# Designing a minibinder for a TerB family protein

The target is a TerB family tellurite resistance protein from Cytophagales, possibly a single domain of it. Its binding site spans several helices and their adjoining loops. The binder is a 90-residue miniprotein with three main helices.

Target sequence: MSEEILRLVHQAHALTEQSAATETDYWQRKKMILADLSLHLVQAALRQERPDAQELKRYLFSVLTVADGFLDDVELKPMAEVLLRAATPGQLPQ

Starting binder: NSSSSSSSSSSSLSRSEKKALKKALKEAVKLANAILALLKAKSSGSASKEEERAIKKLVKKFAKNIFAAVLAADKKNKSKYYKKIIKALQ

Predicted complex (target, then binder):
């Protein structure tokens, strides 16, 4: 059920933020940030029957940006740029 | 010689972790396209529940792979909540 997933996400957020705040290893902290952003993405997708596509786009962009730092042989910025360019139709009418 | 070790640890991901992350990123392409399609559909007033349902499935699949990558990296008990989330996302 989505409610159980959301409850677990809330619990994981608190622990992930606590772990990141006390983590001294740079890469371990980055992993916690990646996990936390992914928790936000799950929450944004499942919290409402009709998810906010702009919110999903923003969290996915953040996840890809952080994930790019872990992979030297894969370029994620072009995919993240595609997400940013698509923000125009819903964000700012003329 | 220690600088070589520092360079090798800069990614801080094992082979298994990198494999899981790359799998998640293949799903991220599908998710990105689905989100873009939903944005276009909402802009033209034609957004459907089927498109939104597909995005929820893609987010679950993507997130499961991301949490698997994090779980593989952190074998200390801090990751047991991600294990529970992975199980609930299936």
């Amino acid at each position: 059920m989505s409610e159980e997933i959301l409850r677990l996400v809330h619990q994981a957020h608190a622990l992930t933020e606590q772990s990141a705040a006390t983590e001294t290893d740079y890469w371990q902290r980055k992993k916690m940030i990646l996990a936390d952003l992914s928790l936000h993405l799950v929450q944004a997708a499942l919290r409402q029957e009709r998810p906010d596509a702009q919110e999903l786009k923003r969290y996915l962009f953040s996840v890809l940006t952080v994930a790019d730092g872990f992979l030297d042989d894969v370029e994620l910025k072009p995919m993240a740029e595609v997400l940013l360019r698509a923000a125009t139709p819903g964000q700012l009418p003329q | 010689n220690s600088s070589s070790s520092s360079s090798s640890s800069s990614s801080s991901l094992s082979r298994s972790e990198k494999k899981a992350l790359k799998k998640a990123l293949k799903e991220a392409v599908k998710l990105a396209n689905a989100i873009l399609a939903l944005l276009k559909a909402k802009s033209s007033g034609s957004a459907s529940k089927e498109e939104e349902r597909a995005i929820k499935k893609l987010v679950k699949k993507f997130a499961k792979n991301i949490f698997a990558a994090v779980l593989a990296a952190d074998k200390k008990n801090k990751s047991k909540y991600y294990k529970k989330i992975i199980k609930a996302l299936q």

All structures and binding effects described here come from computational prediction, not laboratory measurement. Each variant is compared with the parent sequence, the best design up to that point.

## Lysine in place of Asp74

Problem: Is lysine in place of binder Asp74 likely to gain or lose affinity?

Solution: It is likely to gain affinity, and it joins the parent sequence. The loop aspartate only grazes target Met32, and lysine finds no consistent partner. However, the binder repositions: its Ser12 hydrogen-bonds to target Asp25 and Gln28, and its Leu13 reaches Trp27, while its Lys22 loses a salt bridge to Asp73. The benefit may therefore be indirect.

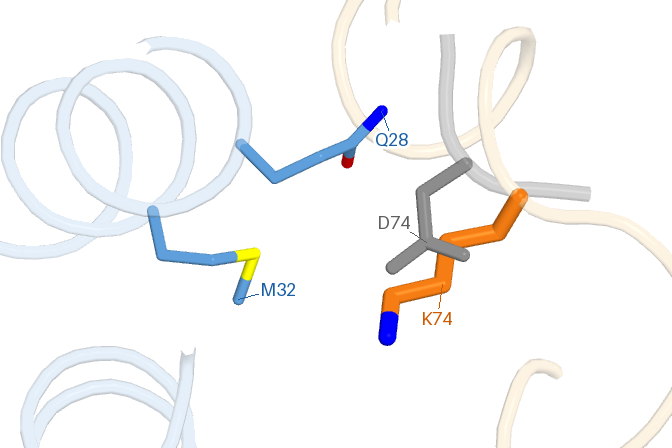
Lysine (orange) in place of Asp74 (gray), with target Gln28 and Met32 (blue). In every panel, a dashed line is a polar contact in that particular model; some don't hold up in repeat predictions, and the text doesn't count them.

## Leucine in place of Ile85

Problem: Which tag fits leucine in place of binder Ile85: better, worse or tie?

Solution: Better, by prediction, so the change is kept. In the binder's last helix, isoleucine touches target Ala12, whereas leucine meets Leu8 and Val9. Branching farther from the backbone may suit this hydrophobic patch, enough to offset binder Tyr81 losing its hydrogen bonds to the target.

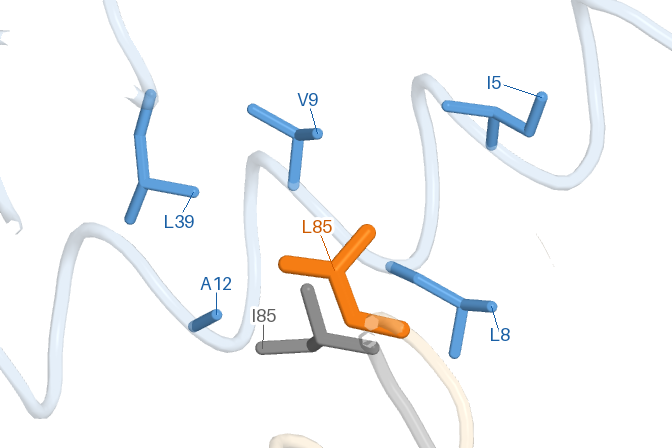
Leucine in place of Ile85, near target Leu8, Val9 and Ala12.

## Leucine in place of Phe62

Problem: Is leucine in place of binder Phe62 a help, a hindrance or neither?

Solution: Neither, in the prediction, and the parent sequence stands. From the middle helix, phenylalanine lies against target Leu41, Leu60 and Val63; leucine merely brushes Leu41 and Leu60. New contacts elsewhere, including binder Leu31 with target Leu60, may compensate for the smaller side chain.

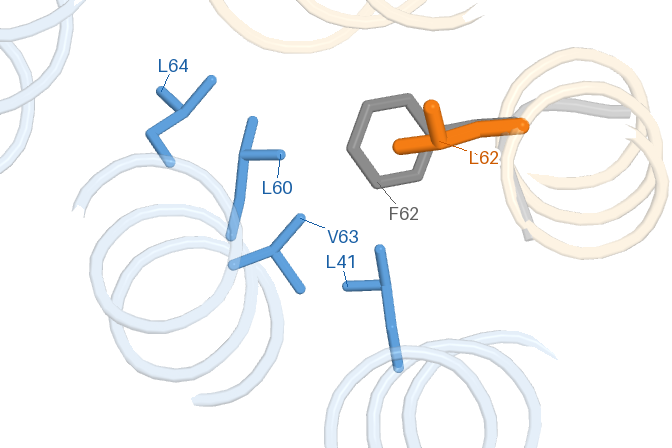
Leucine in place of Phe62, near target Leu41, Leu60 and Val63.

## Isoleucine in place of Lys60, phenylalanine in place of Tyr82

Problem: Should we expect isoleucine in place of binder Lys60, with phenylalanine in place of Tyr82, to boost binding?

Solution: No, expect a decline; neither change is kept. Both residues at position 60 touch target Leu46. Tyr82 contacts target Ala12 and Leu15 and hydrogen-bonds to Thr16, but phenylalanine, lacking the hydroxyl, retains only Ala12. That loss is a plausible cause, though the changes are not tested separately.

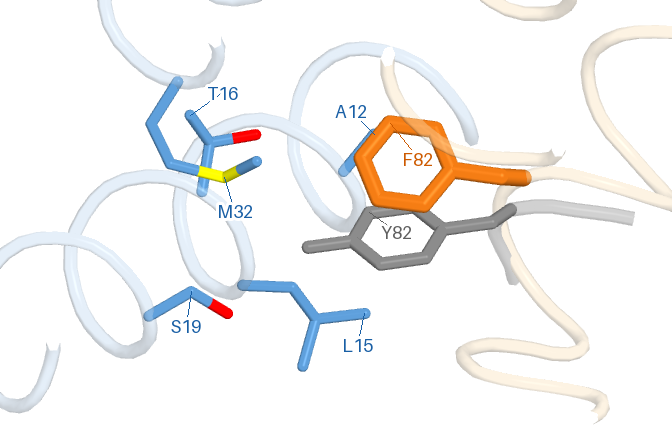
Phenylalanine in place of Tyr82, near target Ala12, Leu15 and Thr16.

## Arginine in place of Phe62

Problem: How would you characterise the effect of arginine in place of binder Phe62?

Solution: Strongly unfavourable: predicted binding suffers greatly, and Phe62 stays. The variant cannot be placed reliably on the target, so its contacts are unknown. Burying a charge among target Leu41, Leu60 and Val63, where the ring sits, is probably too costly.

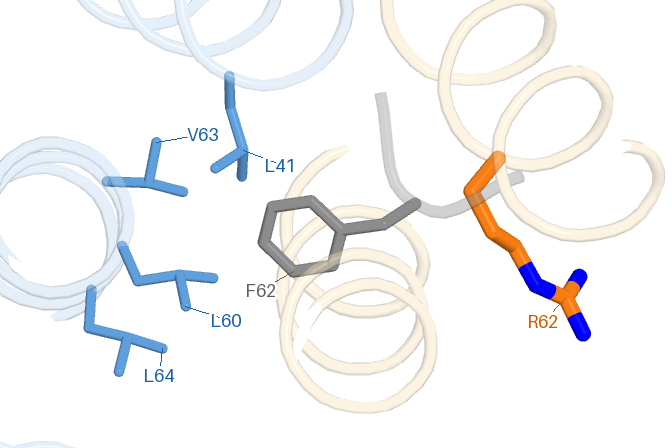
Arginine in place of Phe62, with target Leu41, Leu60 and Val63.

## Tryptophan in place of Ser11

Problem: Does tryptophan in place of binder Ser11 improve affinity?

Solution: No, predicted affinity is steady, and the change is set aside. Serine, in the binder's opening loop, has no lasting partner, while tryptophan reaches target Trp27 and Phe70. Aromatic contact here brings no evident reward, perhaps because ordering a flexible loop has its own cost.

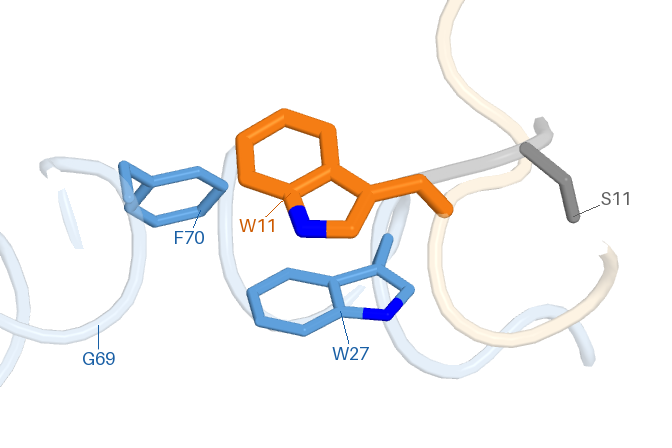
Tryptophan in place of Ser11, near target Trp27 and Phe70.

## Methionine in place of Leu13 and Phe67

Problem: Is methionine in place of both Leu13 and Phe67 of the binder likely to gain or lose affinity?

Solution: Likely neither; affinity probably holds, and the parent sequence stays. Met13 keeps leucine's contacts with target Trp27, Lys31 and Phe70, and Met67 keeps phenylalanine's with Ala35 and Leu39. Flexible, nonpolar methionine appears able to cover the same surfaces.

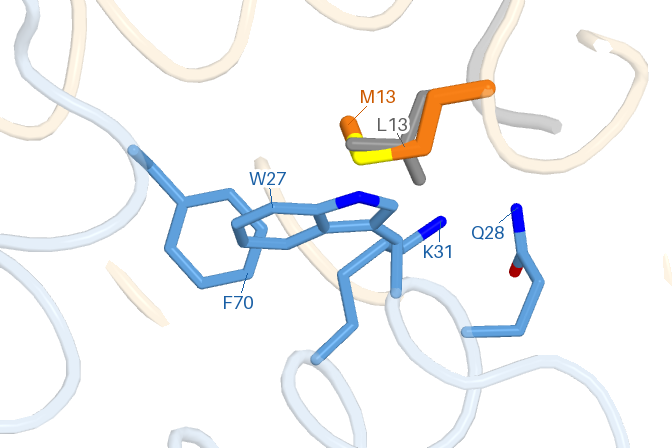
Methionine in place of Leu13, near target Trp27, Lys31 and Phe70.

## Tyrosine in place of Leu25

Problem: Would you tag tyrosine in place of binder Leu25 as better, worse or a tie?

Solution: A predicted tie, so leucine remains. This position in the binder's first main helix trades target Ala67 and Leu71 for Val74 and Leu76 as the binder resettles. Exchanging one hydrophobic patch for another may explain the even result.

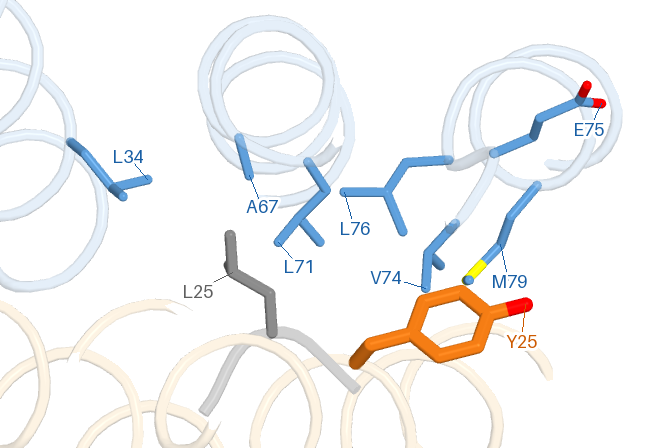
Tyrosine in place of Leu25, near target Ala67, Leu71, Val74 and Leu76.

## Tryptophan in place of Phe62, tyrosine in place of Leu85

Problem: What is your verdict on tryptophan in place of binder Phe62, together with tyrosine in place of Leu85?

Solution: A major hindrance to predicted binding, and both are dropped. Trp62 keeps target Leu41 and Val63 but exchanges Leu60 for Ser38. Tyr85 keeps Val9 but leaves Leu8 for Ala12 and Leu39. The larger rings may fit poorly between the helices, although neither can be blamed individually.

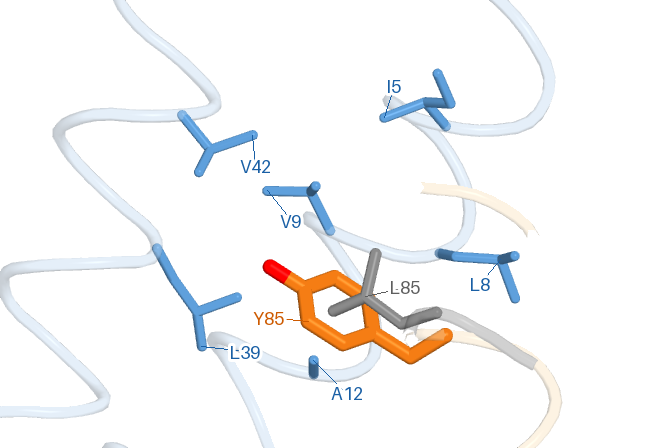
Tyrosine in place of Leu85, near target Leu8, Val9, Ala12 and Leu39.

## Arginine in place of Glu52

Problem: Should we expect arginine in place of binder Glu52 to boost binding?

Solution: No, expect a decline; the glutamate stays. Near the start of the middle helix, Glu52 forms a salt bridge with target Arg50. Arginine touches Arg50 and Pro51 and hydrogen-bonds to the backbone of Glu49, but this apparently cannot replace the attraction of opposite charges.

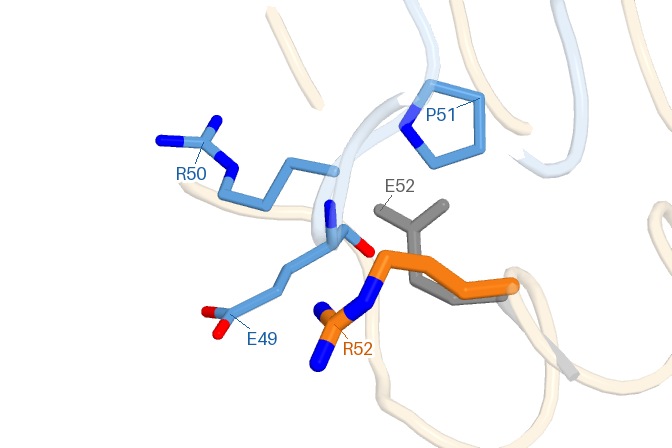
Arginine in place of Glu52, beside target Glu49, Arg50 and Pro51.

## Glutamine in place of Glu52

Problem: Characterise the effect of glutamine in place of binder Glu52.

Solution: Very unfavourable: predicted binding falls sharply, and the change is discarded. Glutamine has a similar shape and rests against target Arg50 and Pro51, but cannot form the salt bridge. Binder Ser43 also loses a hydrogen bond to target Lys57. Both replacements suggest that the negative charge matters, though charge alone does not explain why glutamine fares worse than arginine.

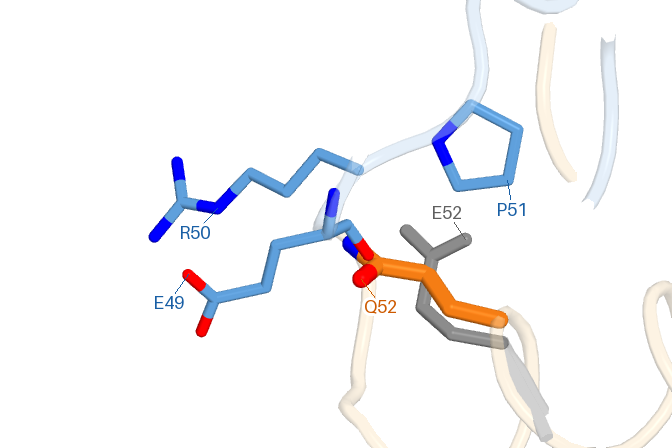
Glutamine in place of Glu52, beside target Arg50 and Pro51.

## Threonine in place of Leu39, leucine in place of Tyr82

Problem: Does threonine in place of binder Leu39, with leucine in place of Tyr82, improve affinity?

Solution: No, predicted affinity drops steeply, and neither is kept. Leu39 nestles against target Ala53, Leu56 and Lys57, whereas the shorter threonine only skims the surface. Leu82 makes faint contacts and lacks tyrosine's hydrogen bonds to target Thr16. The binder also moves, and either loss could contribute.

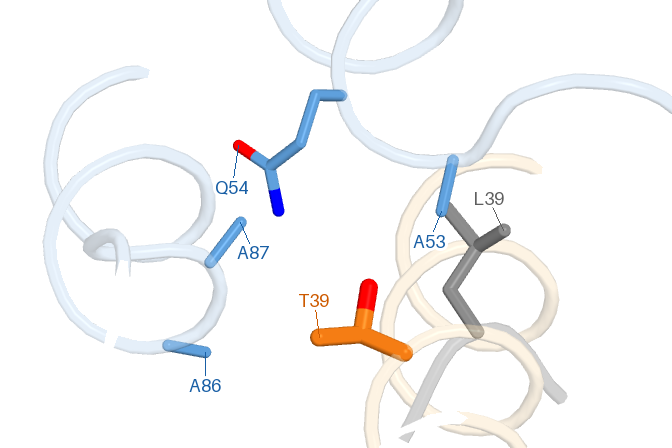
Threonine in place of Leu39, near target Ala53, Gln54 and Ala86, with the old binder overlaid on the new pose.

## Lysine in place of Leu85

Problem: Assess whether lysine in place of binder Leu85 is likely to gain or lose affinity.

Solution: It is likely to lose a great deal, so leucine stays. Lysine still touches target Leu8 but gives up Val9, and the binder changes position. Its charged tip probably suits this nonpolar patch poorly.

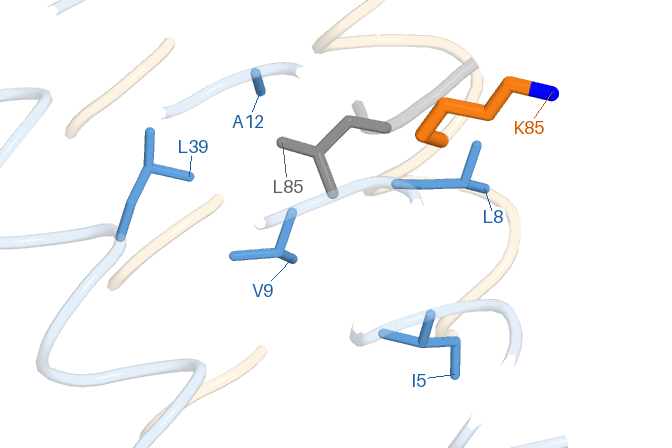
Lysine in place of Leu85, near target Leu8 and Val9.

## Tyrosine in place of Lys22, leucine in place of Val59

Problem: Is tyrosine in place of binder Lys22, with leucine in place of Val59, better, worse or a tie?

Solution: Worse, as modelled, and the parent sequence stands. Tyr22 keeps target Leu71 and adds Val74, but replaces the salt bridge to Asp73 with a hydrogen bond. Leu59 meets the same target Leu41, Val42 and Ala45 as valine, while the binder's placement alters. Lost charge pairing or added bulk could be responsible.

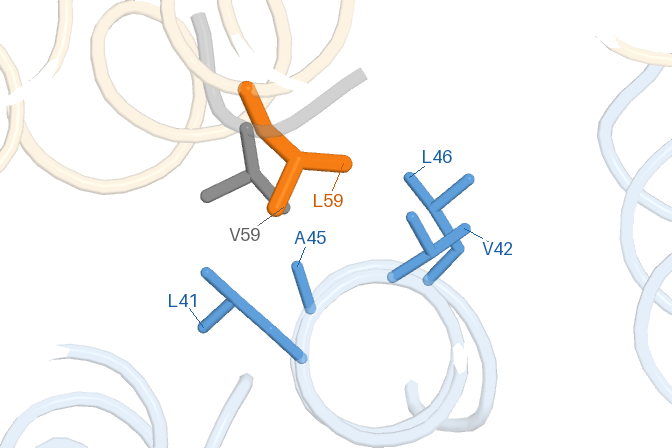
Leucine in place of Val59, near target Leu41, Val42 and Ala45.

## Asparagine in place of Ser11, leucine in place of Tyr81

Problem: Is asparagine in place of binder Ser11, with leucine in place of Tyr81, a help, a hindrance or neither?

Solution: A predicted help, and both enter the parent sequence. Asn11 reaches target Trp27, where serine has no regular contact. Leu81 keeps tyrosine's contact with target Gln11 and adds Ala12, perhaps fitting that helix more closely. Binder Ile35 also gains target Leu56 and Lys57. Since tryptophan at position 11 reaches Trp27 without benefit, that contact alone is a weak explanation, but neither change is isolated.

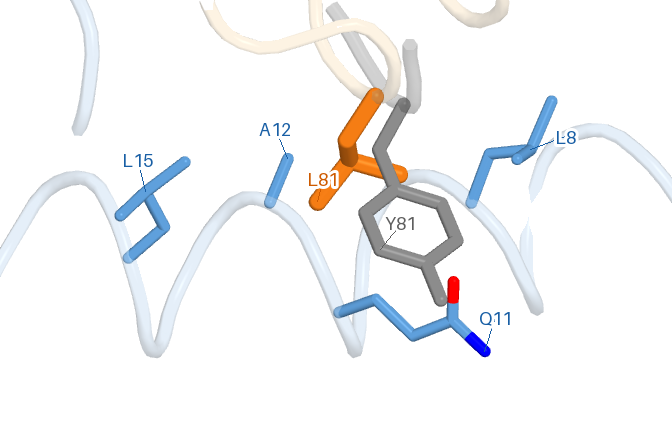
Leucine in place of Tyr81, near target Gln11 and Ala12.

## Tyrosine in place of Leu38

Problem: Should we expect tyrosine in place of binder Leu38 to boost binding?

Solution: No, expect a decline, so leucine is retained. Tyrosine keeps leucine's contact with target Ala53, and also touches Pro51 and hydrogen-bonds to its backbone. These added contacts do not explain the decline.

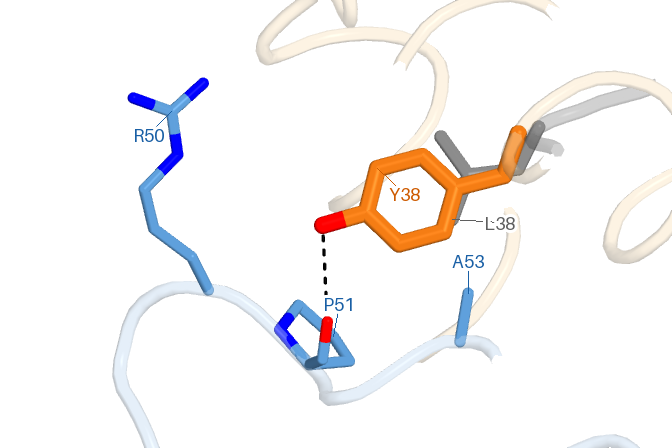
Tyrosine in place of Leu38, near target Pro51 and Ala53.

## What this target wants from a binder

The best design carries Asn11, Lys74, Leu81 and Leu85. It is predicted to bind far better than the starting binder, with a confidently modelled interface.

Final binder: NSSSSSSSSSNSLSRSEKKALKKALKEAVKLANAILALLKAKSSGSASKEEERAIKKLVKKFAKNIFAAVLAAKKKNKSKLYKKLIKALQ

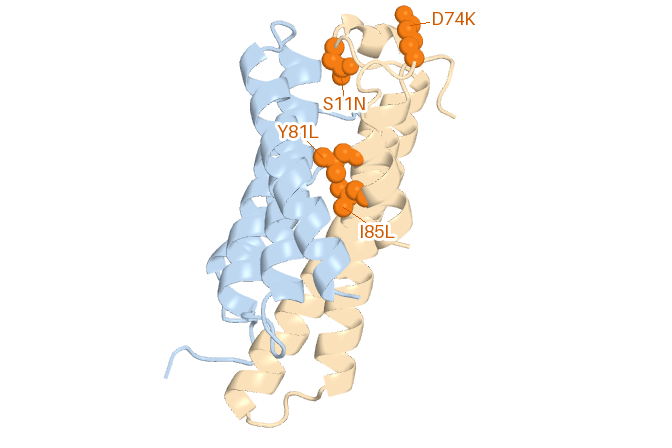
The final complex, with the target pale blue, the binder pale orange and the changed side chains as orange spheres.

The predictions favor a broad hydrophobic interface built from moderately sized side chains. Binder Leu31, Ile35 and Leu39 cover the target stretch from Ala53 to Leu60, while Val59, Phe62, Ile66 and Phe67 line the helix from Leu34 to Ala45. Position 62 accepts phenylalanine or leucine, and position 85 does best with leucine beside target Leu8. Methionines at 13 and 67, or tyrosine at 25, are tolerated.

Among polar contacts, the clearest preference is for binder Glu52 opposite target Arg50. Binder Tyr82 with target Thr16, and binder Lys22 with target Asp73, also look worth keeping, though that evidence comes from paired changes. Lysine at 74 is favored without a direct contact, and Asn11 and Leu81 are supported as a pair.

The predictions argue against positive charge at 62 or 85, removing the acid at 52, tyrosine at 38, and enlarging 62 and 85 together. Extra contacts alone do not reliably improve predicted binding.